# Fitting a nanobody to a SnoaL-like domain

How can a nanobody's loops cover oily side chains on a protein surface without stranding the charged ones nearby? That is the chemical problem at this largely helical site on a SnoaL-like domain-containing protein. The structures here are computed, and every effect on binding is a prediction from them, not a measurement.

Target sequence: MSNNLDIIRSLYKAFAIGDIPAVLAVFSPDMHWTEAEGGPYGGVFIGPDAVLENVFMKLCGEWNGFAAVPREFVADGSTVVALGEYSGSYKATGKSFKAPFAHVWKFEDGKVVSFHQYTDTVVHQRPLQA

Starting nanobody: QVQLQESGGGLVQPGGSLRLSCAASGSISSFFVVGWYRQAPGKQRELVAAIIGDDSTRYADSVKGRFTISRDNAKNTVYLQMNSLKPEDTAVYYCTAVDFRDMQQYWGQGTQVTVSS

The two are predicted to dock like this:
Amino acid sequence: MSNNLDIIRSLYKAFAIGDIPAVLAVFSPDMHWTEAEGGPYGGVFIGPDAVLENVFMKLCGEWNGFAAVPREFVADGSTVVALGEYSGSYKATGKSFKAPFAHVWKFEDGKVVSFHQYTDTVVHQRPLQA
Amino acid sequence: QVQLQESGGGLVQPGGSLRLSCAASGSISSFFVVGWYRQAPGKQRELVAAIIGDDSTRYADSVKGRFTISRDNAKNTVYLQMNSLKPEDTAVYYCTAVDFRDMQQYWGQGTQVTVSS
Repeated sequence: MSNNLDIIRSLYKAFAIGDIPAVLAVFSPDMHWTEAEGGPYGGVFIGPDAVLENVFMKLCGEWNGFAAVPREFVADGSTVVALGEYSGSYKATGKSFKAPFAHVWKFEDGKVVSFHQYTDTVVHQRPLQA
Repeated sequence: QVQLQESGGGLVQPGGSLRLSCAASGSISSFFVVGWYRQAPGKQRELVAAIIGDDSTRYADSVKGRFTISRDNAKNTVYLQMNSLKPEDTAVYYCTAVDFRDMQQYWGQGTQVTVSS
């Protein structure tokens, strides 16, 4: 049973109930968070504060009912991959989406040092269009 | 549902001061982020100041040293003290609060600040 896997399972439970402090607490101060380049928030954000400002706050501000629900996990050593589905409605257009995701989490000493989002960026971007 | 109401805007001469207030209909301490944004005509809304978590503060570079954000949890009010005002500070100022429990960002109606030269 992987400690890193337990941490990631708990992270998604915390995110689902809006316990963002608990989510951020598992991040290393200089962790790298990569949003898929073609997606709405594409880029690399360094550290918990940048992730909060550029990802979590934007999800709150721009989407209704945004969810990232994992359905399966693969863990090997310091890497955990979560497979699941995004859903939500874009506030400005009222349009909804569902897209598959793979999240790659990497660990050092029980802390997250990187996150990488892989998703269908066309599907995630579609609600932004009028 | 949370409502935010700004007050304290107005017309002021360059170098003057104003204090904006933002009253919340719920407990202000329950929001992870509270803050102030502003929007000048033809510009995008931009961050002015925020309180994040317990007492971590952030300021836009253009207002550092002149503006101070604070809150009074007992009164459910967020304040923005604006000193040494410049014509470039002219904008509509919006109060905001972020509640990650319902994944919502709340906005006030805005209050106009005009610094005439």

Numbering runs sequentially along each chain rather than following an antibody scheme. Each step alters the incumbent, the best design so far, and is compared with it. The first incumbent is the starting nanobody, which has no reliable modeled placement on the target.

## Step 1

Q: Are F to V at position 32, V to Y at position 98 and F to Y at position 100 bad news for binding?

A: Yes, predicted binding suffers. The substitutions remove a ring from the binder's CDR1 loop and add bulk and hydroxyl groups to CDR3. Neither design docks convincingly, so no contacts explain the decline. The starting design stays.

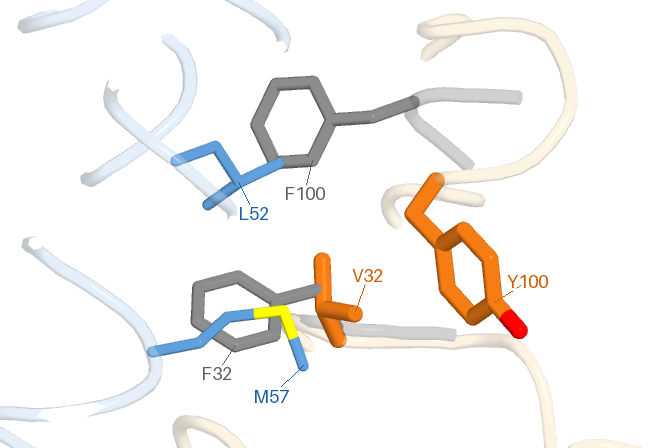
F to Y at position 100 and F to V at position 32 near target L52 and M57, with the old binder laid onto the new pose, old side chains gray, new ones orange and target residues blue. These views use one predicted model apiece and draw its polar contacts as dashes; the text counts only contacts that most of the models share.

## Step 2

Q: Is combining V to I at position 33, D to V at position 99 and R to V at position 101 an upgrade?

A: No, a predicted downgrade. The binder's CDR1 gains a little bulk and CDR3 trades opposite charges for nonpolar branches. This oilier surface still finds no dependable placement, and the set is dropped.

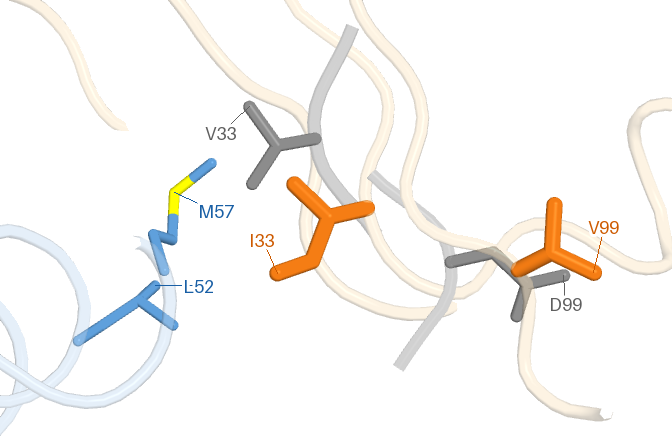
V to I at position 33 and D to V at position 99, with target L52 and M57.

## Step 3

Q: What does D to G at position 99 do to binding?

A: It weakens predicted binding. Glycine removes a negative charge from CDR3 and allows the backbone more freedom. With the placement still uncertain, the cause is unclear. The binder keeps D99.

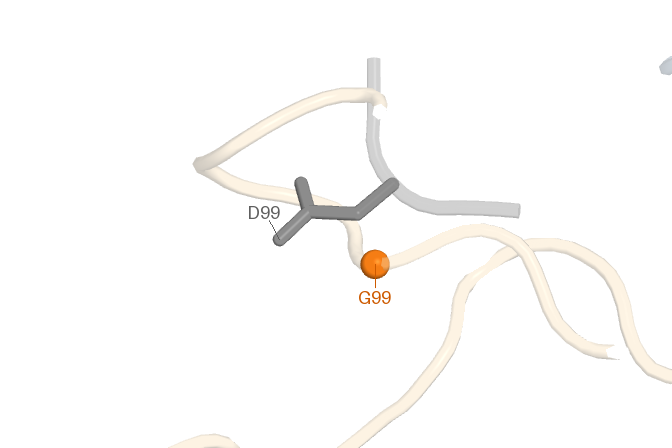
D to G at position 99, with the old binder laid onto the new pose and no target residue close enough to draw.

## Step 4

Q: Judge the variant with F to L at position 100: does binding drop?

A: Yes, it is predicted to drop. Leucine keeps this CDR3 position hydrophobic but gives up the broad, flat ring. That surface may matter, though neither model is firm enough to show how. The binder keeps F100.

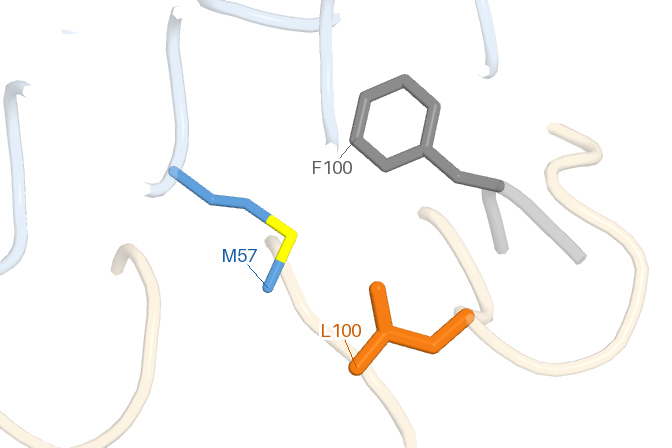
F to L at position 100 near target M57, with the old binder laid onto the new pose.

## Step 5

Q: Should I expect F to Y at position 32 to boost binding?

A: Yes, a boost is predicted. The nanobody now settles into a credible pose, with its CDR1 residue Y32 against target I20, P21 and L52. An aromatic ring suits these nonpolar helical residues. Phenylalanine has a ring too, however, and the added hydroxyl shows no hydrogen bond to the target, so the contacts do not explain tyrosine's advantage. This variant becomes the incumbent.

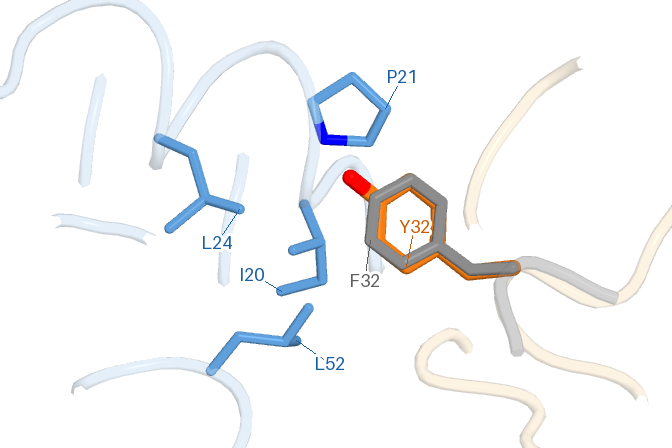
F to Y at position 32, with target I20, P21, L24 and L52.

## Step 6

Q: If M to F at position 103 were made, would you call the result a stronger or weaker binder?

A: Weaker, by prediction. The incumbent's M103, in CDR3, nestles against target F15, L59 and C60. With phenylalanine there, the pose becomes uncertain. A rigid ring may adapt less readily than methionine in this version of the loop, but that is only an inference. The incumbent stands.

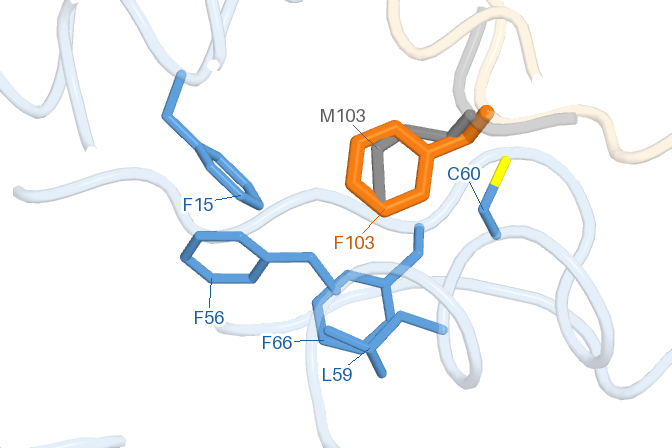
M to F at position 103, with target F15, F56, L59, C60 and F66.

## Step 7

Q: Is R to H at position 58 bad news for binding?

A: Yes, binding is expected to suffer. The binder's R58, in CDR2, forms a salt bridge with target E53, whereas the histidine variant cannot be placed reliably. Histidine is shorter and mostly uncharged at neutral pH, so it probably cannot sustain that pairing. R58 stays.

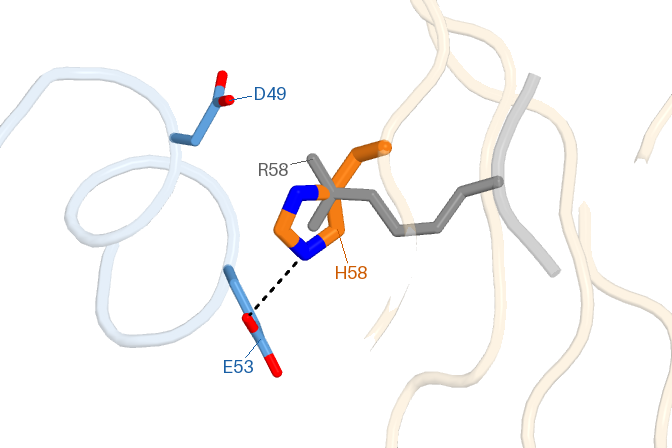
R to H at position 58, with target D49 and E53.

## Step 8

Q: Is combining I to L at position 28, M to F at position 103 and Q to E at position 104 an upgrade?

A: Yes, a predicted upgrade. The binder's F103 keeps methionine's contacts with target L59 and C60 and exchanges F15 for F66. Binder Q104 hydrogen-bonds to target N64 and K91, while its replacement, E104, forms a salt bridge with K91. Position 28, in CDR1, has no lasting target contact either way.

Elsewhere, binder L47 comes to rest on target E53, and binder R58 on target D49. Binder Y32 lets go of target I20, and binder V98 eases off target C60. Since F103 alone fares worse in step 6, its value seems to depend on its companions, perhaps the new charge pair. All three substitutions carry forward.

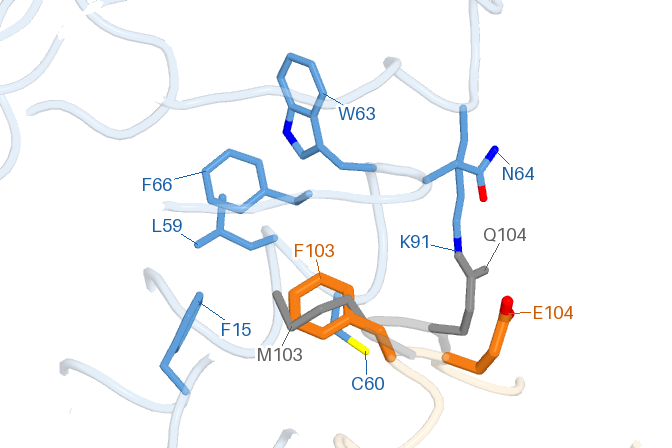
M to F at position 103 and Q to E at position 104, with target F15, L59, C60, N64, F66 and K91.

## Step 9

Q: What do Y to K at position 32, V to P at position 33 and F to Y at position 100 do to binding?

A: They weaken predicted binding sharply, and no trustworthy pose remains. In the incumbent, Y32 lies on target P21, L24 and L52, and V33 on target L52 and M57. Binder F100 spans target G18, I20, L52, F56, M57 and C60. Lysine brings charge to this oily surface, proline constrains the backbone, and tyrosine adds a hydroxyl that may be costly to bury. Any of these could be responsible, and none is kept.

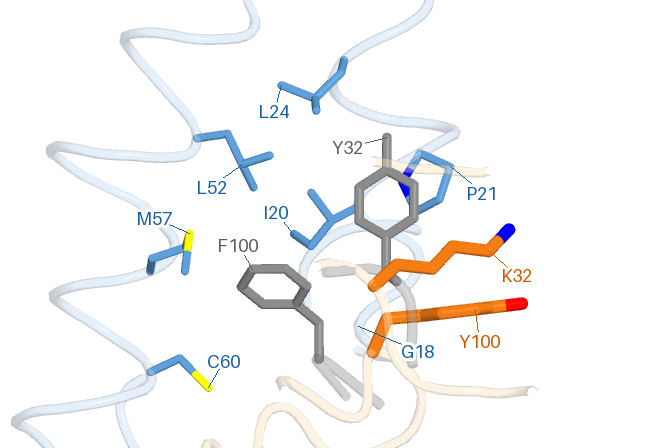
F to Y at position 100 and Y to K at position 32, laid onto the earlier design's pose near target I20, P21, L24, L52, M57 and C60.

## Step 10

Q: Judge the variant with Q to F at position 105: does binding drop?

A: Yes, it drops in the prediction. The binder's Q105, in CDR3, touches target G61, while F105 also reaches target M57 and C60. Wider nonpolar coverage looks attractive, so these contacts do not account for the decline. The incumbent is unchanged.

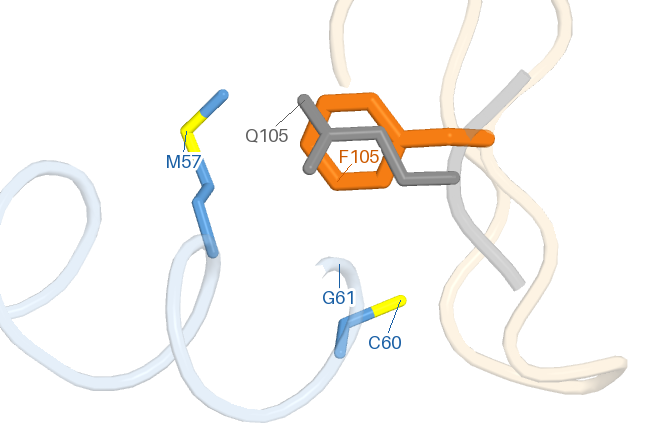
Q to F at position 105, with target M57, C60 and G61.

## Step 11

Q: Should I expect Y to M at position 32, V to S at position 33 and V to A at position 98 to boost binding?

A: No, expect a steep decline, and the model no longer settles on a pose. The binder gives up the ring covering target P21, L24 and L52, and puts a polar serine where V33 meets target L52 and M57. It also shortens V98, which only grazes target M57 and C60. The combined loss of nonpolar surface is a plausible cause. The set is discarded.

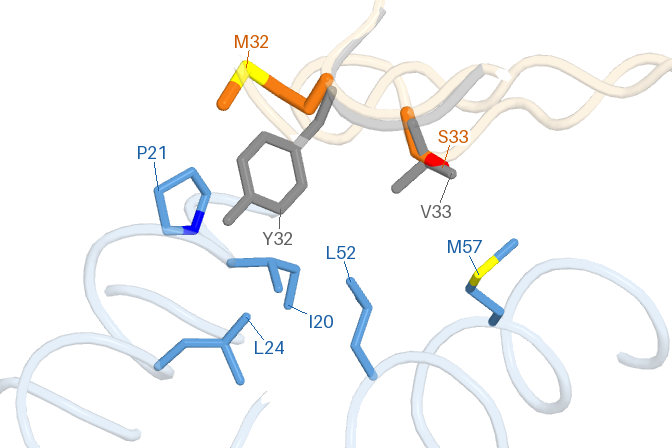
Y to M at position 32 and V to S at position 33, laid onto the earlier design's pose near target I20, P21, L24, L52 and M57.

## Step 12

Q: If V to I at position 98 were made, would you call the result a stronger or weaker binder?

A: Stronger, according to the model. Where the binder's valine merely brushes target M57 and C60, isoleucine sits firmly against M57. Its extra carbon probably fills a small gap, although binder Y32 loses touch with target L24. The I98 variant becomes the incumbent.

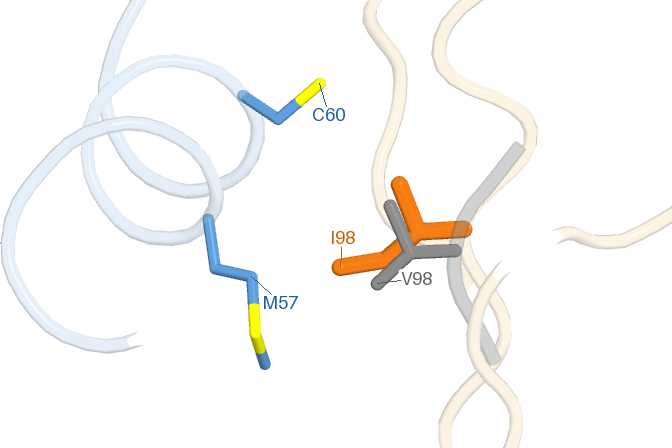
V to I at position 98, with target M57 and C60.

## Step 13

Q: Are Y to F at position 32, F to L at position 103 and E to Q at position 104 bad news for binding?

A: Yes, predicted binding suffers badly, and the placement becomes unreliable. In the incumbent, Y32 contacts target P21 and L52, F103 contacts target F15 and C60, and E104 pairs with target K91. The variant sheds a hydroxyl, a ring and a charge at once, so the damage cannot be assigned to any one. The incumbent stays.

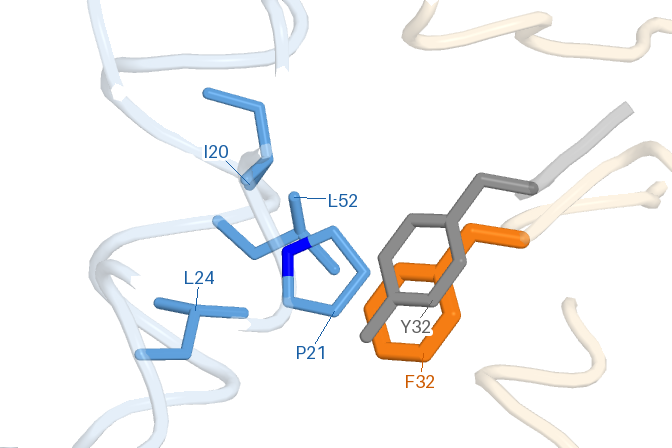
Y to F at position 32, with target I20, P21, L24 and L52.

## Step 14

Q: Is combining I to V at position 98, D to E at position 102 and Q to F at position 105 an upgrade?

A: Yes, the model calls it an upgrade. Binder position 98 shifts from target M57 to C60, and F105 extends glutamine's contact with target G61 to M57 and C60. Neither acid at CDR3 position 102 touches the target steadily, but neighboring binder R101 gains packing and a salt bridge with target D19.

This design differs from the unsuccessful step 10 variant only by E102. The longer acid therefore appears to help indirectly, perhaps by changing how the loop presents R101. All three substitutions carry forward.

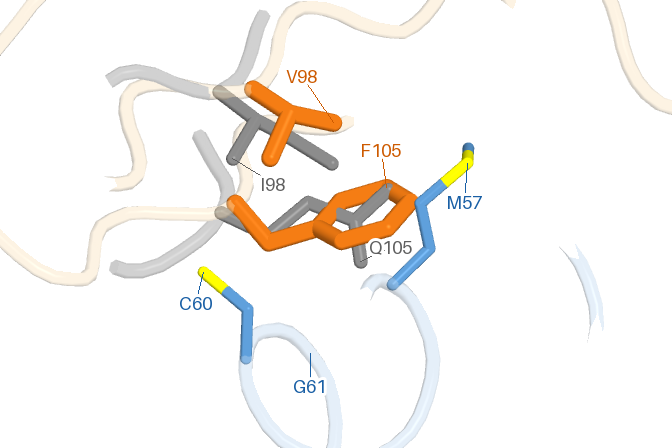
Q to F at position 105 and I to V at position 98, with target M57, C60 and G61.

## Step 15

Q: What do Y to F at position 32, F to M at position 103 and F to Q at position 105 do to binding?

A: They weaken computed binding. Binder F32 keeps tyrosine's contacts with target P21, L24 and L52 and adds I20, so the hydroxyl is not essential for a pose here. Binder M103 holds target C60 but loses F66, and Q105 holds target G61 but loses M57 and C60. Binder R101 also stops packing against target D19. Thinner CDR3 contact may explain the decline, though no substitution is isolated. None is adopted.

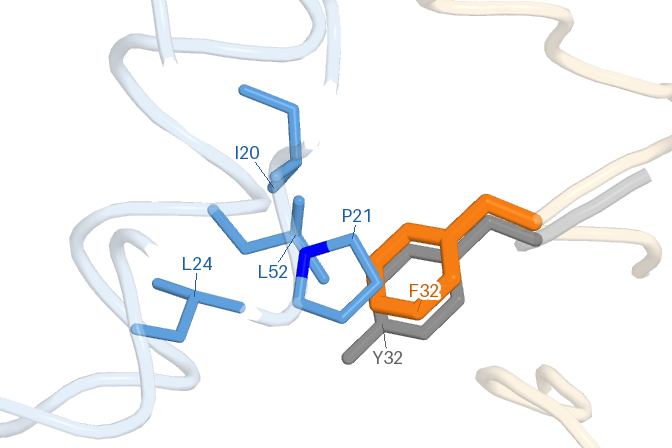
Y to F at position 32, with target I20, P21, L24 and L52.

## Step 16

Q: Judge the variant with I to R at position 52: does binding drop?

A: No, predicted binding holds about steady. At this CDR2 position, the binder's arginine preserves isoleucine's contact with target L52 and adds a salt bridge to target D49. Binder R101, meanwhile, loses its packing on target D19. The changes may offset each other, or an exposed salt bridge may be worth little. The incumbent keeps I52.

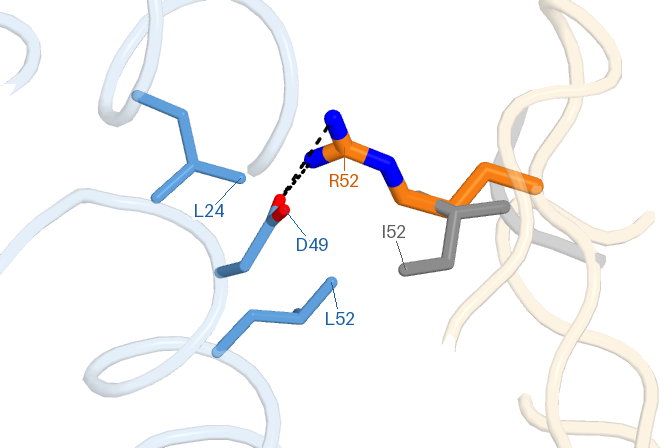
I to R at position 52, with target L24, D49 and L52.

## Step 17

Q: Should I expect F to L at position 105 to boost binding?

A: No, expect a decline. Binder L105 touches the same target residues as phenylalanine: M57, C60 and G61. Binder V98 gains contact with target M57, while binder R101 no longer rests on target D19. In this version of CDR3, the ring may cover the helix better or help hold the loop in place. F105 stays.

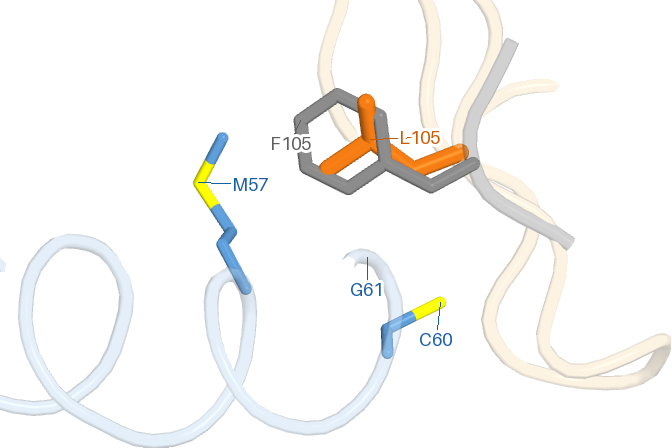
F to L at position 105, with target M57, C60 and G61.

## The resulting design

The best design comes from step 14. It has a confident modeled interface and is predicted to bind far better than the start. Its substitutions leave the binder with L28, Y32, E102, F103, E104 and F105.

Final nanobody: QVQLQESGGGLVQPGGSLRLSCAASGSLSSFYVVGWYRQAPGKQRELVAAIIGDDSTRYADSVKGRFTISRDNAKNTVYLQMNSLKPEDTAVYYCTAVDFREFEFYWGQGTQVTVSS

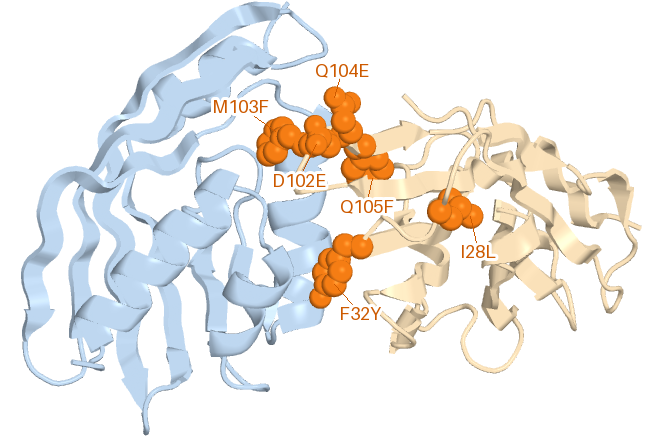
The whole final complex, with the target pale blue, the binder pale orange and side chains that differ from the start as orange spheres.

## What this target wants

The predictions favor aromatic and other nonpolar side chains over the target's oily helical surface. Binder F100 covers the center, including target I20, L52, F56, M57 and C60, and binder Y32 covers target P21, L24 and L52. Binder F103 meets target C60 and F66, while F105 lies along target M57, C60 and G61. These last two rings succeed only alongside other substitutions. Binder V33, V98 and framework Y37 fill in around target M57 and C60, and binder I52 meets target L52, where arginine does about as well.

Around that core, the models favor long, positive side chains facing the target's acids: binder R58 with target E53, and binder R101 with target D19. Glutamate is favored at binder position 102, apparently indirectly. The case for binder E104 is less certain, since it is never tested alone and its bridge to target K91 is not among the final contacts.

The predictions argue against histidine at binder position 58 and leucine at 100 or 105. They also disfavor combinations that remove the ring at 32 while putting proline or serine at 33. Added contacts alone are no guarantee of better predicted binding, so each substitution is best judged together with the loop around it.